The target is the CRISPR-associated endoribonuclease Cas2 of Fusobacterium nucleatum subsp. nucleatum: MKRNINLFKCGGDKMYVVVVYDISLDEKGSRNWRKIFGICKRYLHHIQNSVFEGELSEVDIQRLKYEVSKYIRDDLDSFIIFKSRNERWMEKEMLGLQEDKTDNFL

The starting design is a 91-residue minibinder: GVYYTDKELPLPGSDFSIWMPNPLNEEESRKAVKIISKYSRLIIKVLKEEKPDQKELKKYMKRLEKDLKGFPKKSRKDIKIAFKLMILFMQ

Folding the sequences together gives this model.
Amino acid sequence: MKRNINLFKCGGDKMYVVVVYDISLDEKGSRNWRKIFGICKRYLHHIQNSVFEGELSEVDIQRLKYEVSKYIRDDLDSFIIFKSRNERWMEKEMLGLQEDKTDNFL
Amino acid sequence: GVYYTDKELPLPGSDFSIWMPNPLNEEESRKAVKIISKYSRLIIKVLKEEKPDQKELKKYMKRLEKDLKGFPKKSRKDIKIAFKLMILFMQ
């Protein structure tokens, strides 16, 4: 595979990203959940529940962090960003997540 | 808030790192990194087996939760979720 022929681009490396969040259940939490869901959908692909995946540059990861931080209650809510440079590994794991979603009915 | 640190935490032995809002002060963060490093290596060693032993993974998760006692409730929850995700993604 040949290298990128356009060497004038100075972009940050893209990373494979998985986001999982768990917003504590109350009425304010439900509103915050919807806000966080909408933000995540702009950056990433929705898999199921509160799980998103995709490829983001470091700049986009920082923007995502900034936007969601407005709605995360530091002492109640969980918001986890997993990131890896190994896209093949993460793609395989996302397929596994989709297959496991039916376990919630057992 | 001003009294906690947002910190990117590597998971040694893997290509993963995690980010989460982190209410830990510097001393707590150093202790947490040591605990995370310990269990990351133990758990990844099991996950690299052809057929990872689920009883051993559960054992390490229980020991991790015990070693996290004394940290804020949110931090314990976040670290636990991060390891569950690592286990799910690496199997």
């Amino acid at each position: 595979m040949k290298r990128n022929i356009n060497l004038f681009k100075c972009g940050g490396d893209k990373m494979y990203v998985v986001v999982v969040y768990d917003i504590s259940l109350d009425e304010k939490g439900s509103r915050n959940w919807r806000k966080i869901f909408g933000i995540c959908k702009r950056y990433l692909h929705h898999i199921q529940n509160s799980v998103f995946e995709g490829e983001l540059s470091e700049v986009d990861i920082q923007r995502l962090k900034y936007e969601v931080s407005k709605y995360i209650r530091d002492d109640l809510d969980s918001f986890i960003i997993f990131k890896s440079r190994n896209e093949r590994w993460m793609e395989k794991e996302m397929l596994g997540l989709q297959e496991d979603k039916t376990d919630n009915f057992l | 808030g001003v009294y906690y640190t947002d910190k990117e935490l590597p998971l040694p032995g893997s290509d993963f790192s995690i980010w989460m809002p982190n209410p830990l002060n510097e001393e707590e963060s150093r202790k947490a990194v040591k605990i995370i490093s310990k269990y990351s290596r133990l758990i990844i060693k099991v996950l690299k087996e052809e057929k990872p032993d689920q009883k051993e993974l559960k054992k390490y998760m229980k020991r991790l939760e015990k070693d996290l006692k004394g940290f804020p409730k949110k931090s314990r929850k976040d670290i636990k979720i991060a390891f569950k995700l690592m286990i799910l993604f690496m199997q």

The site centres on a target sheet. The starting binder pairs a strand with target Ile81 and Lys83, and lays its third helix across target Val18, Val20, Ile80 and Phe82. All structures and outcomes here are computed, not measured.

## Trial 1

Problem: Does a binder with phenylalanine in place of Leu85 and isoleucine in place of Phe89 outperform the starting design?

Solution: Yes, by a large predicted margin, and it becomes the incumbent. On the third helix, Phe85 keeps target Val20 and Phe82 and adds Val18, Val51, Leu97 and Phe105, while Ile89 covers less than its predecessor. Relocating the ring may suit this hydrophobic patch, but neither mutation is tested alone.

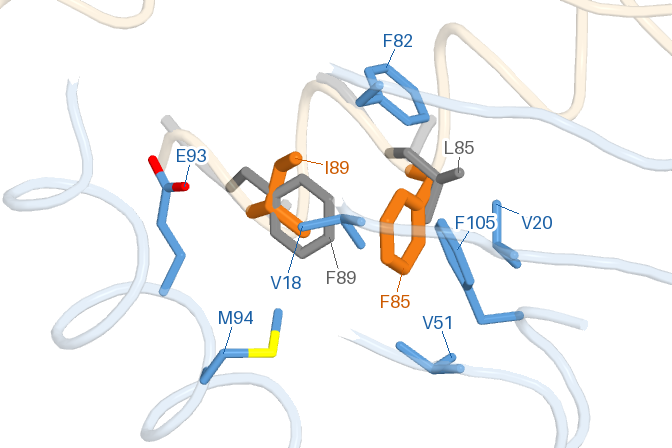
Phe85 and Ile89 near target Val18, Val20 and Phe82, with old side chains gray, new ones orange and target residues blue. These views use one predicted model apiece and draw its polar contacts as dashes; the description keeps to bonds found in a majority of the models.

## Trial 2

Problem: Glutamate in place of Asp15, glycine in place of Ser17 and asparagine in place of Asp78: gain, loss, or wash?

Solution: A large predicted loss, so the incumbent stays. The original residues hydrogen-bond to target Ser78, Lys83, Ser84 and Asn86. Glycine may loosen the pairing strand, but the variant cannot be placed reliably enough to tell.

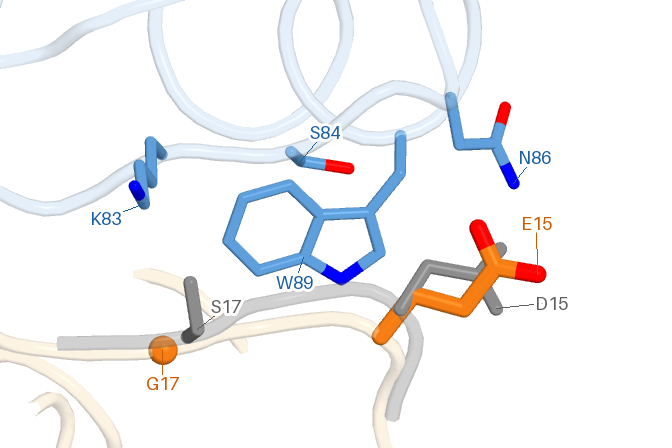
Glu15 and Gly17 with target Lys83, Ser84, Asn86 and Trp89.

## Trial 3

Problem: With aspartate in place of Ser14, glutamate in place of Ser17 and leucine in place of Met90, should we expect improvement?

Solution: No, expect a steep decline. In the incumbent, Ser14 has no lasting partner, Ser17 pairs with target Lys83, and Met90 touches target Trp89. The discarded variant has no dependable pose, leaving the cause open.

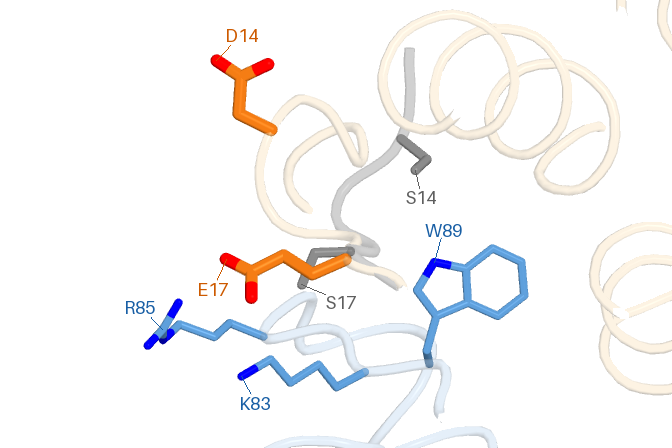
Glu17 and Asp14 with target Lys83, Arg85 and Trp89.

## Trial 4

Problem: Would binding strengthen with isoleucine in place of Pro21, arginine in place of Lys77 and leucine in place of Phe85?

Solution: Yes, it is predicted to strengthen, and these mutations are kept. Loop residue 21 trades target Phe79 for Ile72 and Asp74. Arg77 preserves the salt bridge to target Asp22 and adds a hydrogen bond to target Ser78. Leu85 gives up target Val51 and Leu97, so a ring there appears dispensable.

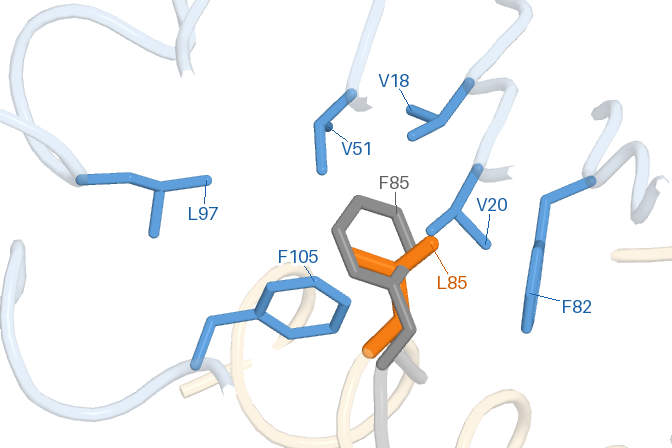
Leucine in place of Phe85, with target Val18, Val20, Val51 and Phe82.

## Trial 5

Problem: Would a variant with phenylalanine in place of Lys74 and tyrosine in place of Gln91 beat the incumbent?

Solution: Probably not; they are predicted to be about even, and the incumbent stays. Phe74 still touches target Asp75 and Leu76 but lacks lysine's hydrogen bond to the target Asp77 backbone. Terminal residue 91 only grazes the target either way.

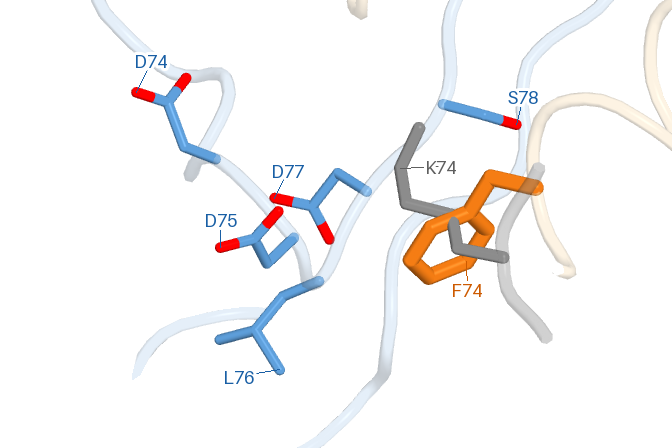
Phenylalanine in place of Lys74, beside target Asp74 through Ser78.

## Trial 6

Problem: Is combining tyrosine in place of Glu8, phenylalanine in place of Met86 and methionine in place of Leu88 affinity-enhancing, affinity-reducing, or neutral?

Solution: Affinity-enhancing in the prediction, giving a new incumbent. Tyr8 rests against target Lys83, sacrificing salt bridges to target Lys65 and Lys83 but removing a negative charge near target Glu58. Phe86 stays on target Phe82, while Met88 extends from target Lys101 to Thr102 and Phe105. Less repulsion or broader packing could account for the gain.

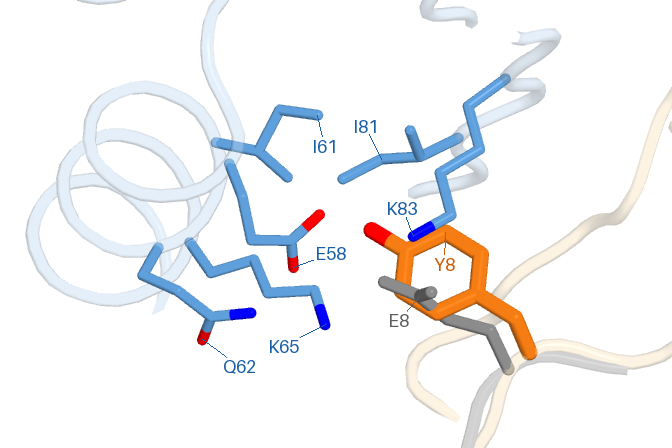
Tyrosine in place of Glu8, near target Glu58, Lys65 and Lys83.

## Trial 7

Problem: Does a binder with threonine in place of Ser17 and phenylalanine in place of Ile89 outperform the incumbent?

Solution: No, it is predicted to underperform and is dropped. Thr17 maintains the backbone pairing, Phe89 exchanges target Trp89 for Met94, and binder Arg77 loses hydrogen bonds. Together with trial 1, this suggests that isoleucine suits position 89, though neither trial isolates it.

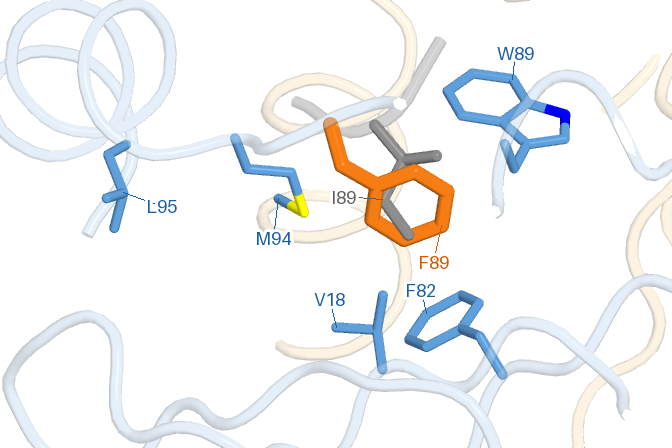
Phenylalanine in place of Ile89, with target Val18, Phe82, Trp89 and Met94.

## Trial 8

Problem: Phenylalanine in place of Leu11 and aspartate in place of Trp19: gain, loss, or wash?

Solution: A predicted wash, so neither is kept. Loop residue 11 still meets target Phe82. On the strand, Asp19 loses tryptophan's packing against target Ile81 but retains the backbone bond. Its new salt bridges to target Lys65 and Lys83 may compensate.

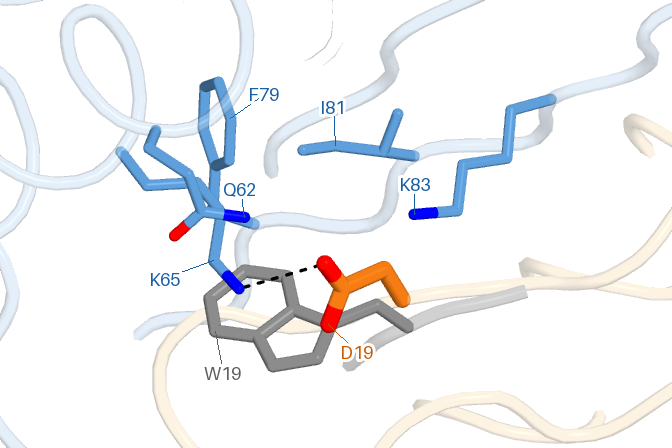
Aspartate in place of Trp19, near target Lys65, Ile81 and Lys83.

## Trial 9

Problem: Should we expect improvement from arginine in place of Pro23, tyrosine in place of Met88 and aspartate in place of Gln91?

Solution: No, expect a large decline; the incumbent stands. Its Met88 and Gln91 both touch target Lys101, while Pro23 has no consistent contact. With no trustworthy model of the new complex, contacts cannot explain the drop.

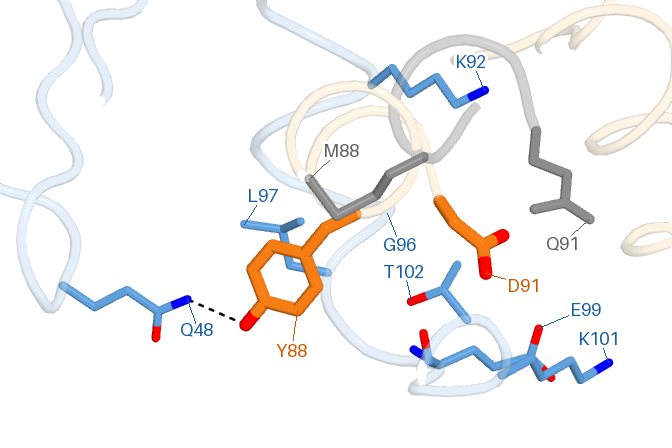
Tyr88 and Asp91 with target Lys92, Leu97, Lys101 and Thr102.

## Trial 10

Problem: If the binder carried isoleucine in place of Trp19, would binding get stronger?

Solution: No, it is predicted to weaken greatly, so tryptophan stays. Ile19 still contacts target Lys65 and Ile81 and adds Lys83, but binder Met20 loses target Ile80 and binder Asp15 loses hydrogen bonds. Isoleucine offers neither tryptophan's broad face nor aspartate's charge, which may alter how the strand sits.

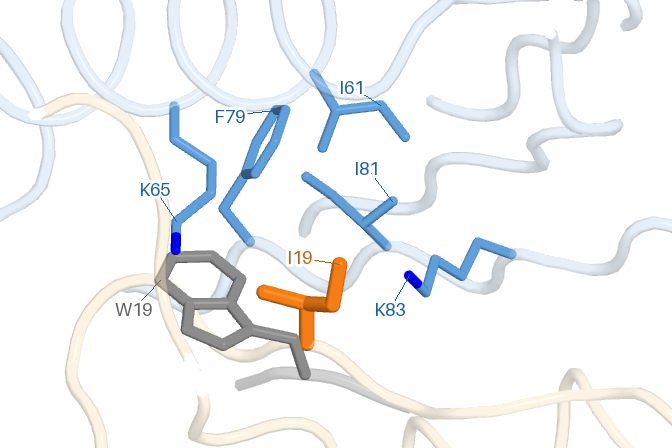
Isoleucine in place of Trp19, near target Lys65, Ile81 and Lys83.

## Trial 11

Problem: Would glutamate in place of Tyr8, glutamate in place of Asp15 and arginine in place of Lys66 beat the incumbent?

Solution: Probably not; the variant is predicted to fall far short and is dropped. Glu8 regains a salt bridge to target Lys83, and binder position 66 remains unengaged. Glu15 holds target Asn86 but loses Ser84 and Trp89, while binder Leu11 and Phe16 leave target Phe82. The longer acid at 15 may displace this loop.

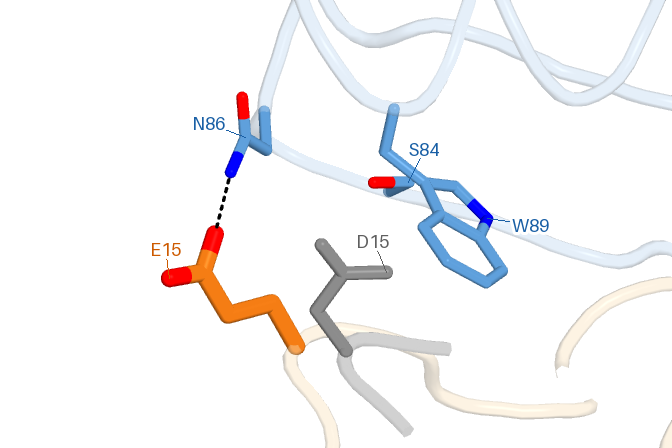
Glutamate in place of Asp15, with target Ser84, Asn86 and Trp89.

## Trial 12

Problem: Is phenylalanine in place of Ile21, with leucine in place of Lys74, affinity-enhancing, affinity-reducing, or neutral?

Solution: Strongly affinity-reducing as modelled, so neither is kept. Ile21 lies against target Ile72, and Lys74 bonds to the backbone of target Asp74 and Asp77. The variant's placement is uncertain. Since trial 5 tolerates losing that lysine, crowding at 21 is a plausible cause.

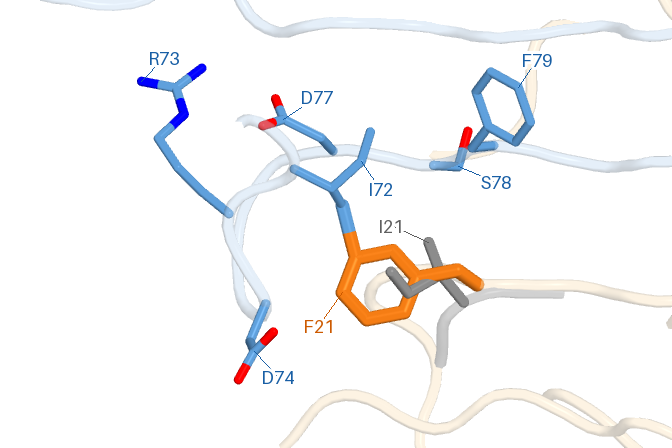
Phenylalanine in place of Ile21, with target Ile72, Asp74 and Phe79.

## Trial 13

Problem: Does a binder with tryptophan in place of Leu11 and leucine in place of Phe86 outperform the incumbent?

Solution: No, it is predicted to do far worse and is discarded. Both positions lose target Phe82: Trp11 meets target Trp89 instead, which Leu86 only brushes. Binder Tyr8 and Asp15 also lose contacts, suggesting a shifted pose.

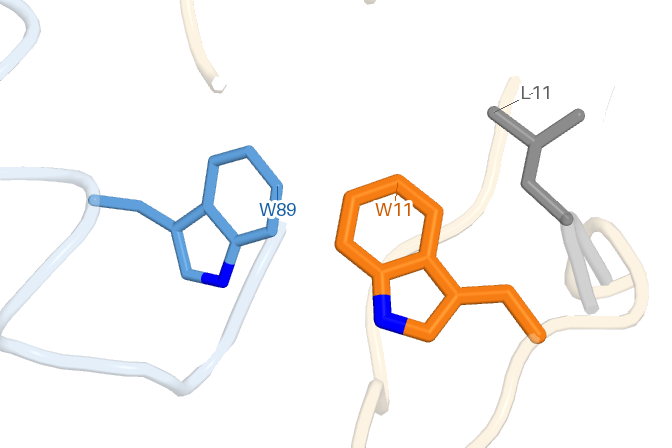
Tryptophan in place of Leu11 beside target Trp89, with the old binder laid onto the new pose.

## Trial 14

Problem: Leucine in place of Phe16, methionine in place of Trp19 and lysine in place of Arg77: gain, loss, or wash?

Solution: A large predicted loss; the incumbent stays. Leu16 keeps target Ser84 and Trp89 but loses Tyr16, Phe82 and Lys83. Met19 retains tryptophan's partners, and Lys77 forms a salt bridge with target Asp22. Lost aromatic surface may outweigh that bridge.

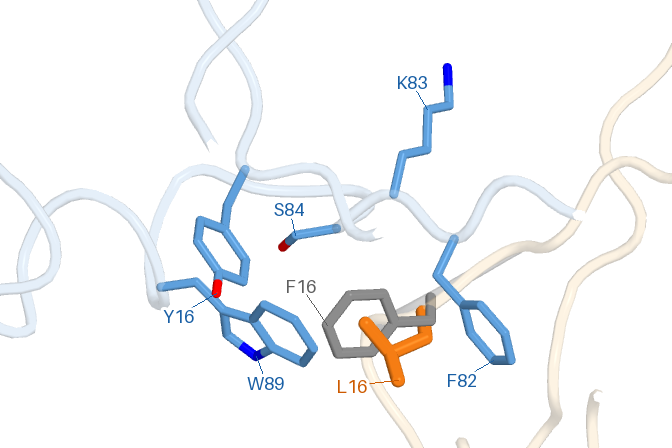
Leucine in place of Phe16, with target Tyr16, Phe82 and Trp89.

## Trial 15

Problem: With glutamate in place of Arg77, should we expect the binder to improve?

Solution: Yes, improvement is expected, and the mutation is kept. Arginine hydrogen-bonds to target Leu76 and Ser78, whereas glutamate has no persistent partner, so local contacts do not explain the gain. Adjustments elsewhere may contribute: binder Asp6 gains a salt bridge to target Lys65, and binder Asn22 bonds to the target Asp77 backbone.

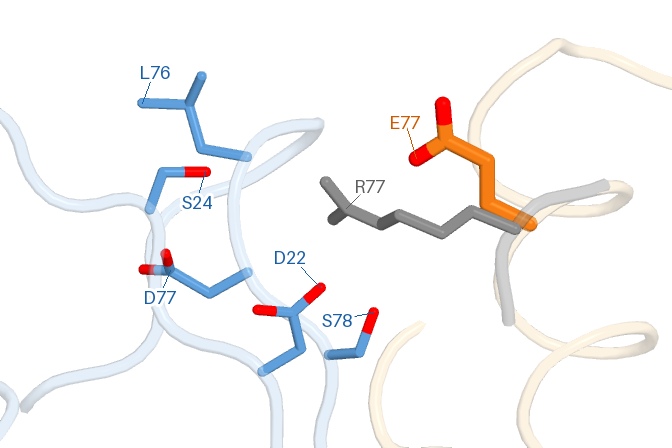
Glutamate in place of Arg77, with target Asp22, Leu76 and Ser78.

## What the predictions favor

The best design comes from trial 15 and is predicted to far surpass the start: GVYYTDKYLPLPGSDFSIWMINPLNEEESRKAVKIISKYSRLIIKVLKEEKPDQKELKKYMKRLEKDLKGFPKKSREDIKIAFKLFIMIMQ

It carries forward Tyr8, Ile21, Glu77, Phe86, Met88 and Ile89.

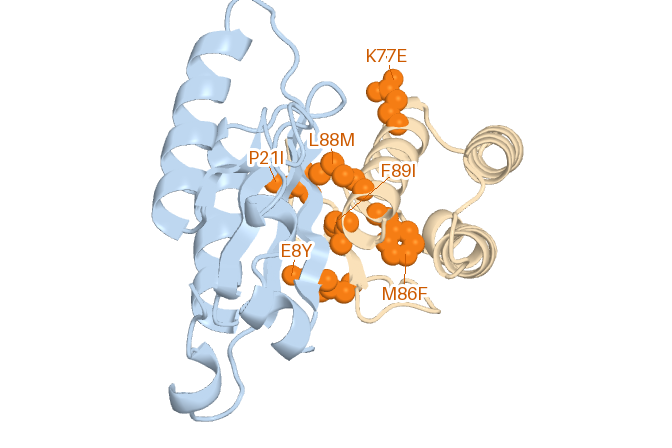
The final complex, with the target pale blue, the binder pale orange and side chains that differ from the start as orange spheres.

The predictions favor backbone pairing from binder residues 17, 19 and 21 to target Lys83, Ile81 and Phe79. Around that strand, they favor the binder's short acidic Asp15, aromatic Tyr8, Phe16 and Trp19, and aliphatic Leu11 and Ile21. They also favor a hydrophobic helix face, binder Ile81, Leu85, Phe86 and Ile89, covering target Val18, Val20, Ile80 and Phe82. At binder position 77, glutamate is preferred to arginine.

The clearest mutation to avoid is isoleucine at 19, although aspartate there is tolerated alongside Phe11. Glutamate at 15, replacements for Ser17, leucine at 16 or 86, tryptophan at 11 and phenylalanine at 21 also look unfavorable, but each is tested only with other mutations.